# A nanobody against an archaeal thioredoxin family protein

The target was an archaeal protein of the thioredoxin family, possibly a single domain of it. Its binding site joined a loop, which offered both hydrophobic side chains and exposed backbone, to the helices on either side.

Target sequence: MPHVIEVFTAGCPLCRSTLGMVEIGKCASCLLIERDLAKPDVRVHRLARKYGIRAAPTIVVDGKIKVEGKPDFLWMCGDDFYARLEREFPLHPSRKALDQPESDLEL

Starting nanobody: QVQLQESGGGLVQAGGSLRLSCAASGNISSIDSMGWYRQAPGKEREFVAGIYRELTAYADSVKGRFTISRDNAKNTVYLQMNSLKPEDTAVYYCAARDTATYDVYWGQGTQVTVSS

The two are predicted to dock like this:
């Protein structure tokens, strides 16, 4: 499945290395977009506010996955990988995942 | 300070199988993520298969034909490649990511050549 991968950066070495890791690991059909917070780009800062970006680098996938900081894993391809990211790093984490058993996940 | 050593590459006819191995040595206590990448002549390096703890993931072009596995006792990751095609011809690289330092380590690569 093609994914849109946005990497929010602030001109740091960790940001460069994270971009490189994602570039090598993503599927060929996936889109990698750098969102450079060091530049005065109104749209980038609006997106950062929308996604609650608190650190650089931060990786946002399809507007529904948010991985803060440099990942401790190799970036990968495939539906199982992105399903795992959505469970572990949801953009809008459920505070009640353990306390609300009525949740019926469409996995 | 992690060293990765690939082995198992070679020449094989289309439809055949190969098993690649990647042995990790050195300061490996924080290595939870390993994977295989490949680079054909004139192309960019691309992801093939990866393992992160219990998760395995595959590029669409190899899913169903390749299987990644890990032997933690030997600190070795394997890539079983079945139903090989000429398009699988590439140098295959092992990579590992240290969860404590975030360093990425690469092996030297092993050539896989699939003849039609």
């Amino acid at each position: 499945m093609p994914h849109v991968i946005e990497v929010f950066t602030a001109g740091c070495p960790l940001c460069r290395s994270t971009l490189g890791m994602v570039e090598i690991g993503k599927c060929a059909s996936c889109l990698l977009i750098e969102r450079d917070l060091a530049k005065p780009d109104v749209r980038v800062h609006r997106l950062a506010r929308k996604y609650g970006i608190r650190a650089a680098p931060t990786i946002v996938v399809d507007g529904k996955i948010k991985v803060e900081g440099k990942p401790d894993f190799l970036w990968m391809c495939g539906d199982d990988f992105y399903a795992r990211l959505e469970r572990e790093f949801p953009l809008h984490p459920s505070r009640k995942a353990l306390d609300q058993p009525e949740s019926d996940l469409e996995l | 300070q992690v060293q990765l050593q690939e082995s198992g590459g070679g020449l094989v006819q289309a439809g055949g199988s190969l098993r690649l191995s990647c042995a990790a040595s050195g300061n490996i206590s924080s290595i939870d993520s390993m994977g295989w990448y490949r680079q054909a002549p004139g192309k960019e390096r691309e992801f093939v298969a990866g393992i992160y703890r219990e998760l395995t993931a595959y590029a669409d072009s190899v899913k169903g034909r390749f299987t990644i596995s890990r032997d933690n006792a030997k600190n070795t990751v394997y890539l079983q490649m079945n139903s090989l095609k000429p398009e699988d011809t590439a140098v295959y690289y092992c990579a590992a990511r240290d969860t404590a330092t975030y360093d990425v380590y690469w092996g030297q690569g092993t050539q896989v050549t699939v003849s039609s």

Both chains are numbered sequentially, without an antibody numbering scheme. All structures and effects on binding described here came from a prediction model, not from laboratory experiments. Each trial changed the incumbent, the best design up to that point, and was compared with it.

## CDR2 and CDR3 along the target loop

Trial 1 was Y52V+A96R+Y102E. The nanobody's Tyr52 had hydrogen-bonded to target Asp72 and rested on Phe73, Ala96 had grazed Leu74, and Tyr102 had lain along Lys70, Pro71 and Asp72. The modelled interface deteriorated sharply, leaving no reliable pose. Lost aromatic contacts or the bulky new arginine could have been responsible.

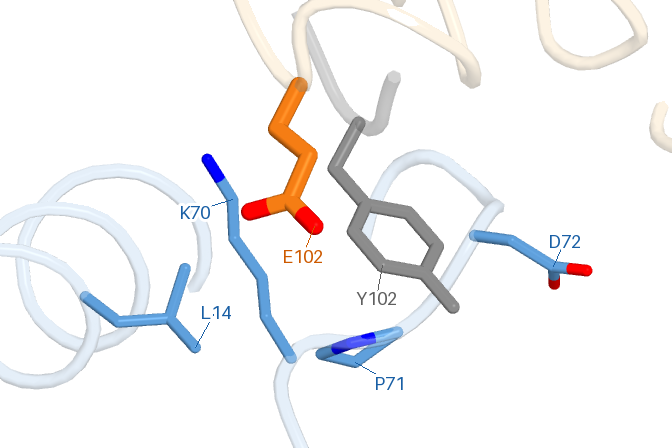
Y102E near target Leu14, Lys70, Pro71 and Asp72, with the old side chain gray, the new one orange and target residues blue. These views use one predicted model apiece and draw its polar contacts as dashes; the description keeps to bonds found in a majority of the models.

In trial 2, L55E+A95Y replaced a leucine that sat against target Asp80, Phe81 and Arg84 and an alanine that met Leu74. This variant underperformed badly in silico and could not be placed with confidence. Glutamate may have been repelled by Asp80, or tyrosine may have lacked room.

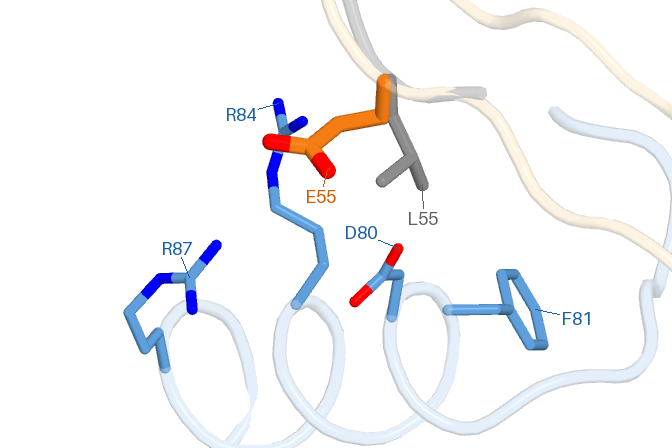
L55E, overlaid on the earlier pose, with target Asp80, Phe81, Arg84 and Arg87.

Trial 3, Y102F, removed the hydroxyl from the ring lying along target Lys70 to Asp72. The modelled interface held about level, and the incumbent stayed. Phe102 retained contact only with Lys70, suggesting that the tyrosine's other contacts contributed little.

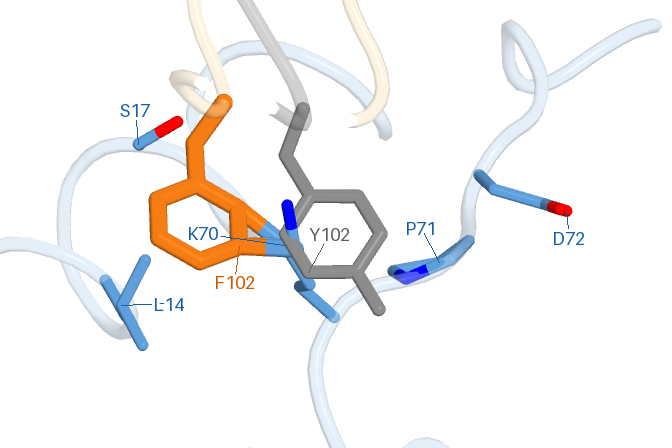
Y102F with target Leu14, Ser17, Lys70, Pro71 and Asp72.

Trial 4 combined G50H+Y58L, where the glycine had skimmed target Met76 and the tyrosine Cys77 and Gly78. A large deterioration followed, and the model found no dependable arrangement. Histidine may have been too large for the glycine's space.

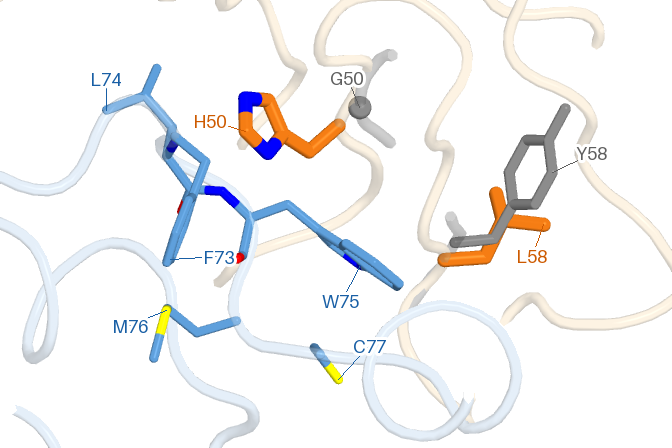
G50H+Y58L beside target residues Phe73 to Cys77.

Trial 5, G50A, added just a methyl group to that glycine beside target Met76. It too underperformed heavily in silico, without a trustworthy pose. Position 50 apparently needed glycine, either for clearance or for its backbone flexibility.

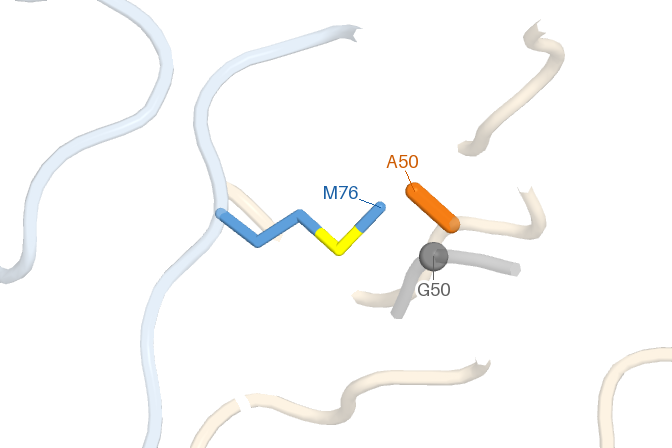
G50A beside target Met76.

## CDR3 and its neighbours around Lys70 to Leu74

Trial 6 was Y102E+V104Y. Tyr102 had run along target Lys70 to Asp72, while Val104 had only brushed Leu74. The modelled interface improved greatly, and this design became the incumbent. Glu102 kept a backbone hydrogen bond to Lys70, and Tyr104 reached Ser17, Met21, Lys70 and Leu74. The ring plausibly filled space between helix and loop, though this trial alone could not divide the credit.

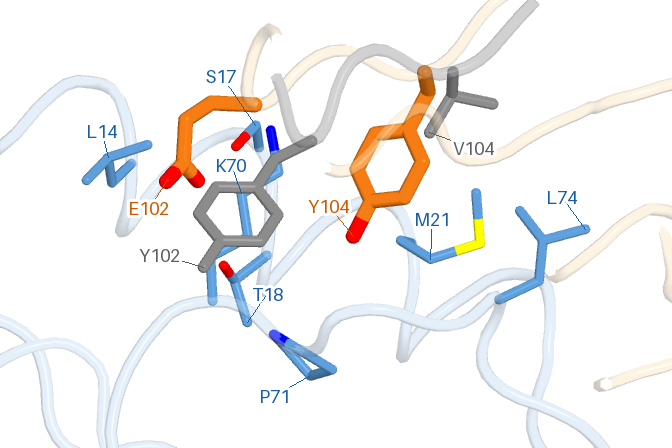
Y102E+V104Y with target Ser17, Met21, Lys70, Pro71 and Leu74.

Trial 7 brought A57V+R97N+T99S. Ala57 had touched target Met76, and Thr99 had touched Asp72. Arg97 had spanned Lys70 to Leu74, with a salt bridge to Asp72 and a hydrogen bond to the Pro71 backbone. The variant outperformed the incumbent in silico and replaced it.

Val57 now reached Gly78 and Phe81 as well, Asn97 hydrogen-bonded to Lys70 and the Asp72 backbone, and Ser99 made little contact. Fuller hydrophobic packing may have helped, as may removing a positive charge near Lys70, but neither was isolated.

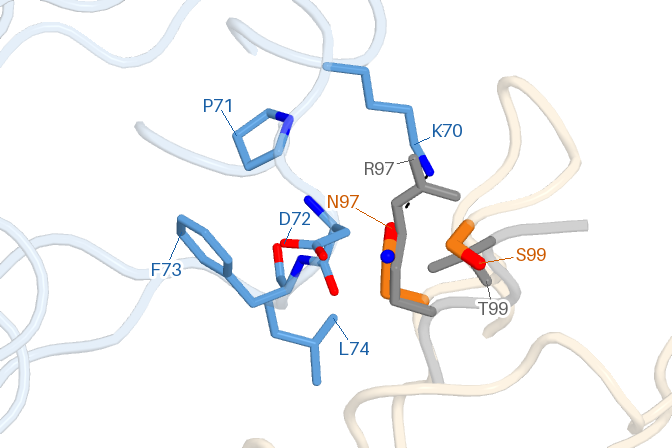
R97N and T99S against target Lys70 to Leu74.

In trial 8, S33T+Y52I+N97V altered Ser33, which touched target Phe73 and bonded to the Leu74 backbone, Tyr52 on Asp72 and Phe73, and the newly placed Asn97. The modelled interface deteriorated. Thr33 preserved the serine's contacts, Ile52 shifted toward Met76 and Arg84, and Val97 stayed on the loop without hydrogen bonds. Losing polar contacts to Lys70 and Asp72 was one possible cause.

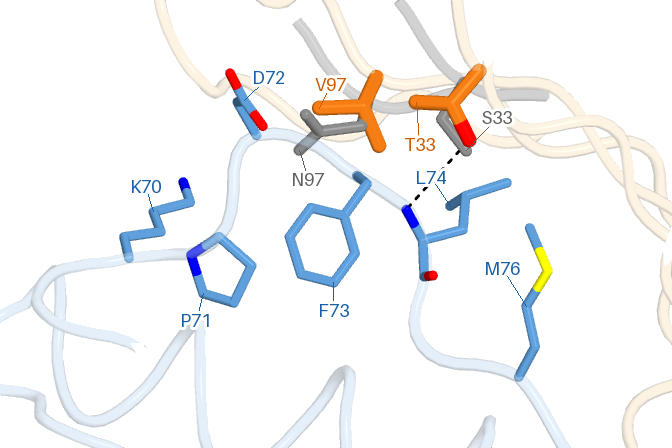
N97V and S33T with target Lys70 to Leu74 and Met76.

Trial 9, Y104V, restored valine where tyrosine met target Ser17, Met21, Lys70 and Leu74. In silico, it underperformed by a wide margin. Valine reached only Met21 and Leu74, and the nanobody's Tyr37 lost Met21. This single reversal supported Tyr104 as a major source of the gain in trial 6.

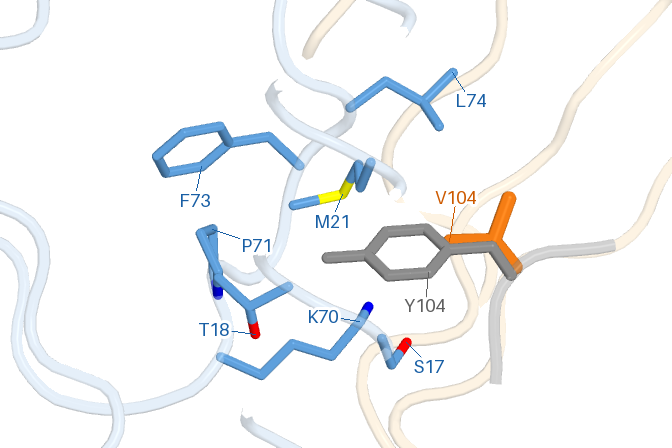
Y104V with target Ser17, Met21, Lys70, Pro71, Phe73 and Leu74.

## CDR1 facing Leu74

Trial 10 paired S33D+G35N. The serine had bonded to the target's Leu74 backbone and touched Phe73, and the glycine had lain at the edge of contact with Leu74. The modelled interface deteriorated severely, with no credible pose. Aspartate normally cannot donate a side-chain hydrogen bond as serine can, and asparagine may have crowded the leucine.

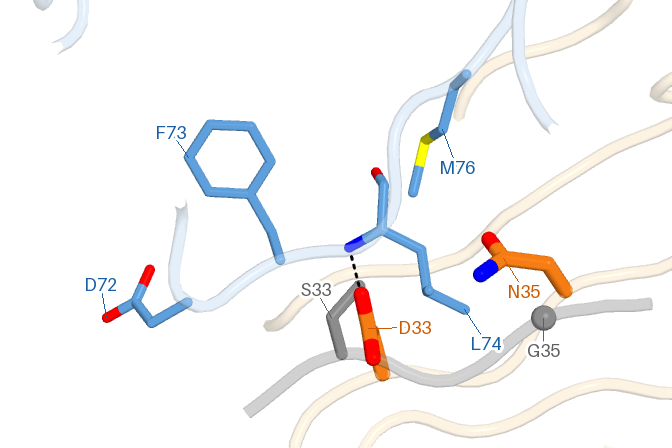
S33D+G35N near target Asp72, Phe73, Leu74 and Met76.

Trial 11, M34W, replaced a methionine that had scarcely met target Leu74. The modelled interface improved, making this the incumbent. Trp34 only grazed Leu74 and Met76, so its own contacts did not explain the gain. Elsewhere, the nanobody's Tyr52 reached Arg84, Asp103 bonded to Ser17, and Tyr104 bonded to the Pro71 backbone. Position 34 usually points into a nanobody's core, so tryptophan may have adjusted the loops from within.

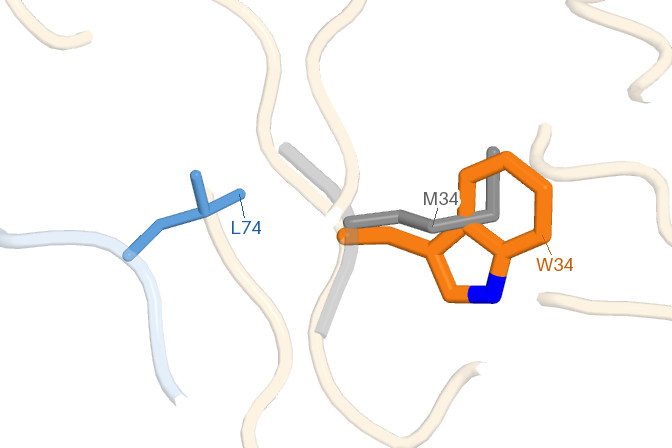
M34W near target Leu74.

## The flanking helices

Trial 12 was L55F+E102A, where the leucine had rested on target Asp80 and Arg84 and the glutamate on Leu14. It underperformed the incumbent greatly in silico. Phe55 retained only Arg84, Ala102 settled against Lys70, and the nanobody's Asn97 and Asp103 lost their hydrogen bonds. Either change could have shifted the fit.

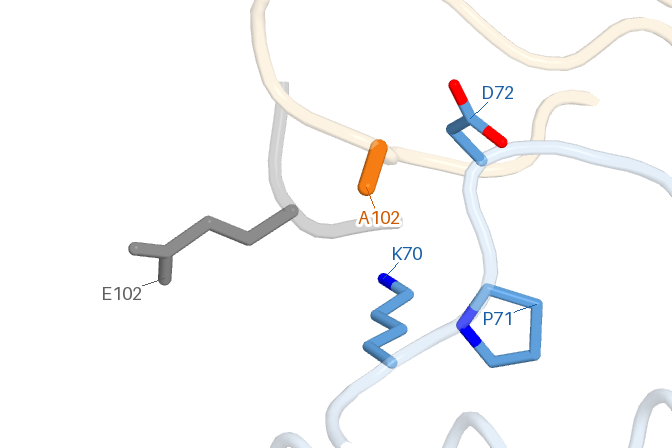
E102A beside target Lys70, Pro71 and Asp72, with the old binder overlaid on the new pose.

Trial 13, Y52M, exchanged a tyrosine that bonded to target Asp72 and touched Phe73 and Arg84. The modelled interface was about as good as before, so the change was not kept. Methionine lay against Phe73, Phe81 and Arg84, perhaps offsetting the lost hydrogen bond with hydrophobic contact.

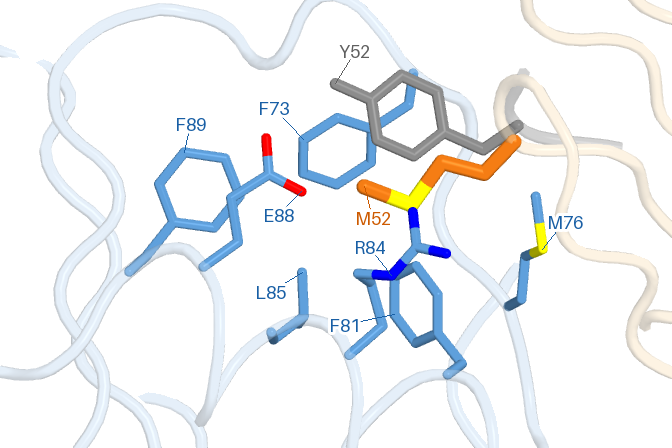
Y52M with target Phe73, Met76, Phe81 and Arg84.

## The space between Met21 and the loop

Trial 14, Y104A, removed a ring that contacted target Met21, Lys70 and Leu74 and whose residue hydrogen-bonded to the Pro71 and Phe73 backbone. The modelled interface deteriorated steeply. Alanine hardly reached Leu74, and the nanobody's Tyr37 and Trp106 both lost Met21, suggesting that the tyrosine had supported the surrounding packing.

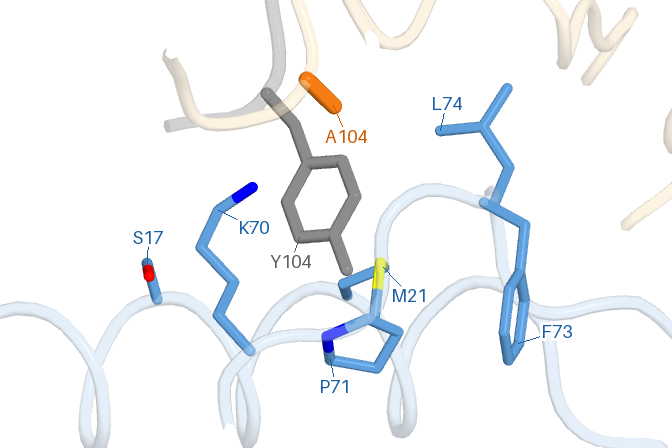
Y104A with target Ser17, Met21, Lys70, Pro71, Phe73 and Leu74.

Trial 15 made V57F+Y104Q, replacing the valine on target Met76 and Phe81 along with that same tyrosine. The pair underperformed markedly in silico. Phe57 added contacts with Asp80 and Arg84, while Gln104 kept Met21 and Leu74 but made no bonds to the loop backbone. Glutamine probably substituted poorly for the ring, although Phe57 could also have done harm.

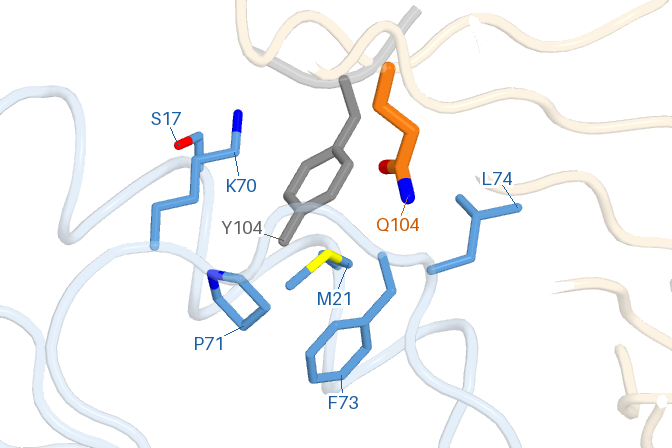
Y104Q with target Ser17, Met21, Lys70, Pro71, Phe73 and Leu74.

In trial 16, Y104T put threonine in place of the tyrosine linking target Met21 to the loop. Again the modelled interface deteriorated greatly. Threonine made only glancing contact with Met21, Lys70 and Leu74, so a hydroxyl seemed of little use without the reach of the ring.

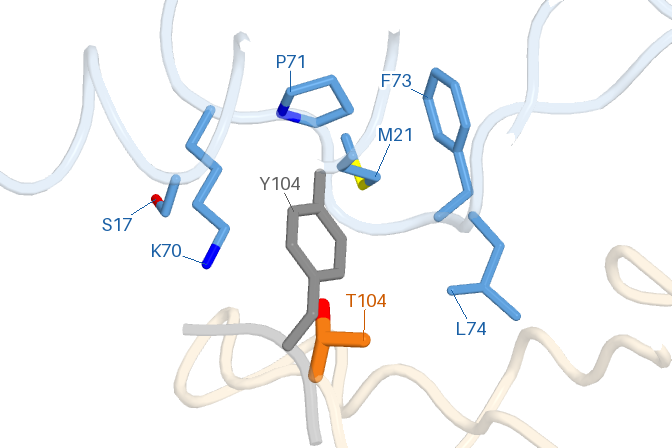
Y104T with target Ser17, Met21, Lys70, Pro71, Phe73 and Leu74.

Trial 17, D103T+Y104V, changed the aspartate bonded to target Ser17 together with the tyrosine against Met21 and the loop. It underperformed in silico. Thr103 just skimmed Lys70, and Val104 touched Met21 and Leu74 without the backbone bonds. The loss was milder than in trial 9, but the incumbents differed, so Thr103 could not be credited.

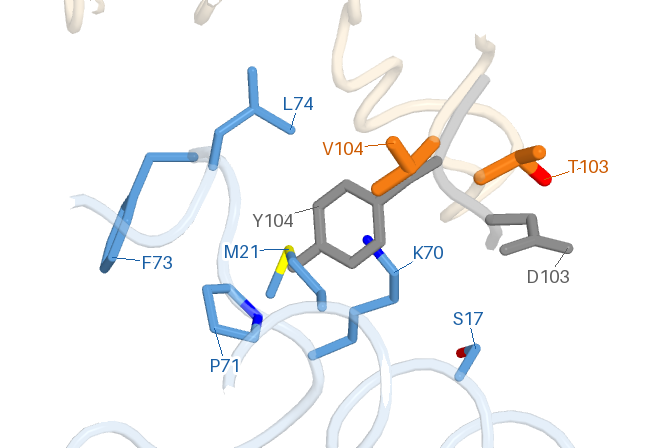
D103T+Y104V with target Ser17, Met21, Lys70, Pro71, Phe73 and Leu74.

## What this target wants from a binder

The best design overall came from trial 11 and carried M34W+A57V+R97N+T99S+Y102E+V104Y. It far outperformed the starting nanobody in silico, with a confidently predicted interface.

Final nanobody: QVQLQESGGGLVQAGGSLRLSCAASGNISSIDSWGWYRQAPGKEREFVAGIYRELTVYADSVKGRFTISRDNAKNTVYLQMNSLKPEDTAVYYCAANDSATEDYYWGQGTQVTVSS

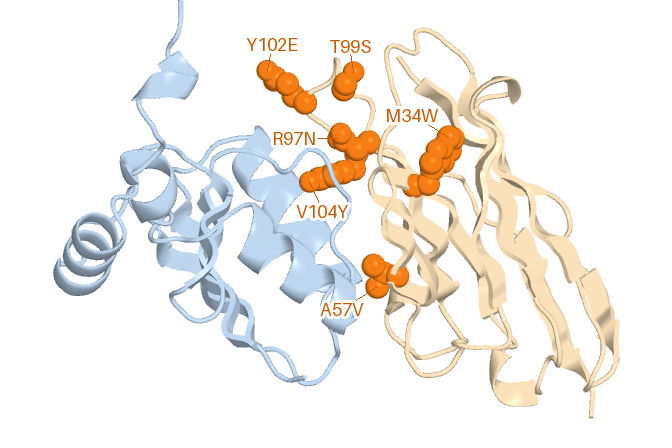
The final complex, with the target pale blue, the nanobody pale orange and side chains differing from the start as orange spheres.

The predictions most clearly favored tyrosine at nanobody position 104, where it bridged target Met21 and Leu74 and bonded to the loop backbone. Every design with a smaller residue in its place fell short. They also favored tryptophan at 34, probably for an indirect reason. Framework residues Tyr37, Phe47 and Trp106, never varied, covered the target surface around Met21, Ile24 and Met76.

Along the loop, the favored design used small hydrogen-bonding side chains, Ser33 and Asn97. Toward target Asp80, Phe81 and Arg84 it used the modest hydrophobic residues Leu55 and Val57, with Glu54 forming a salt bridge to Arg84. Changes at these positions came only in combinations, so those preferences remained tentative. Position 52 accepted tyrosine or methionine, and 102 tolerated more than one side chain.

The predictions argued against shrinking Tyr104 or adding even a methyl group at Gly50. Less certainly, they disfavored negative charge at 33 or 55 and extra bulk at 35, 95 or 96, close to target Leu74.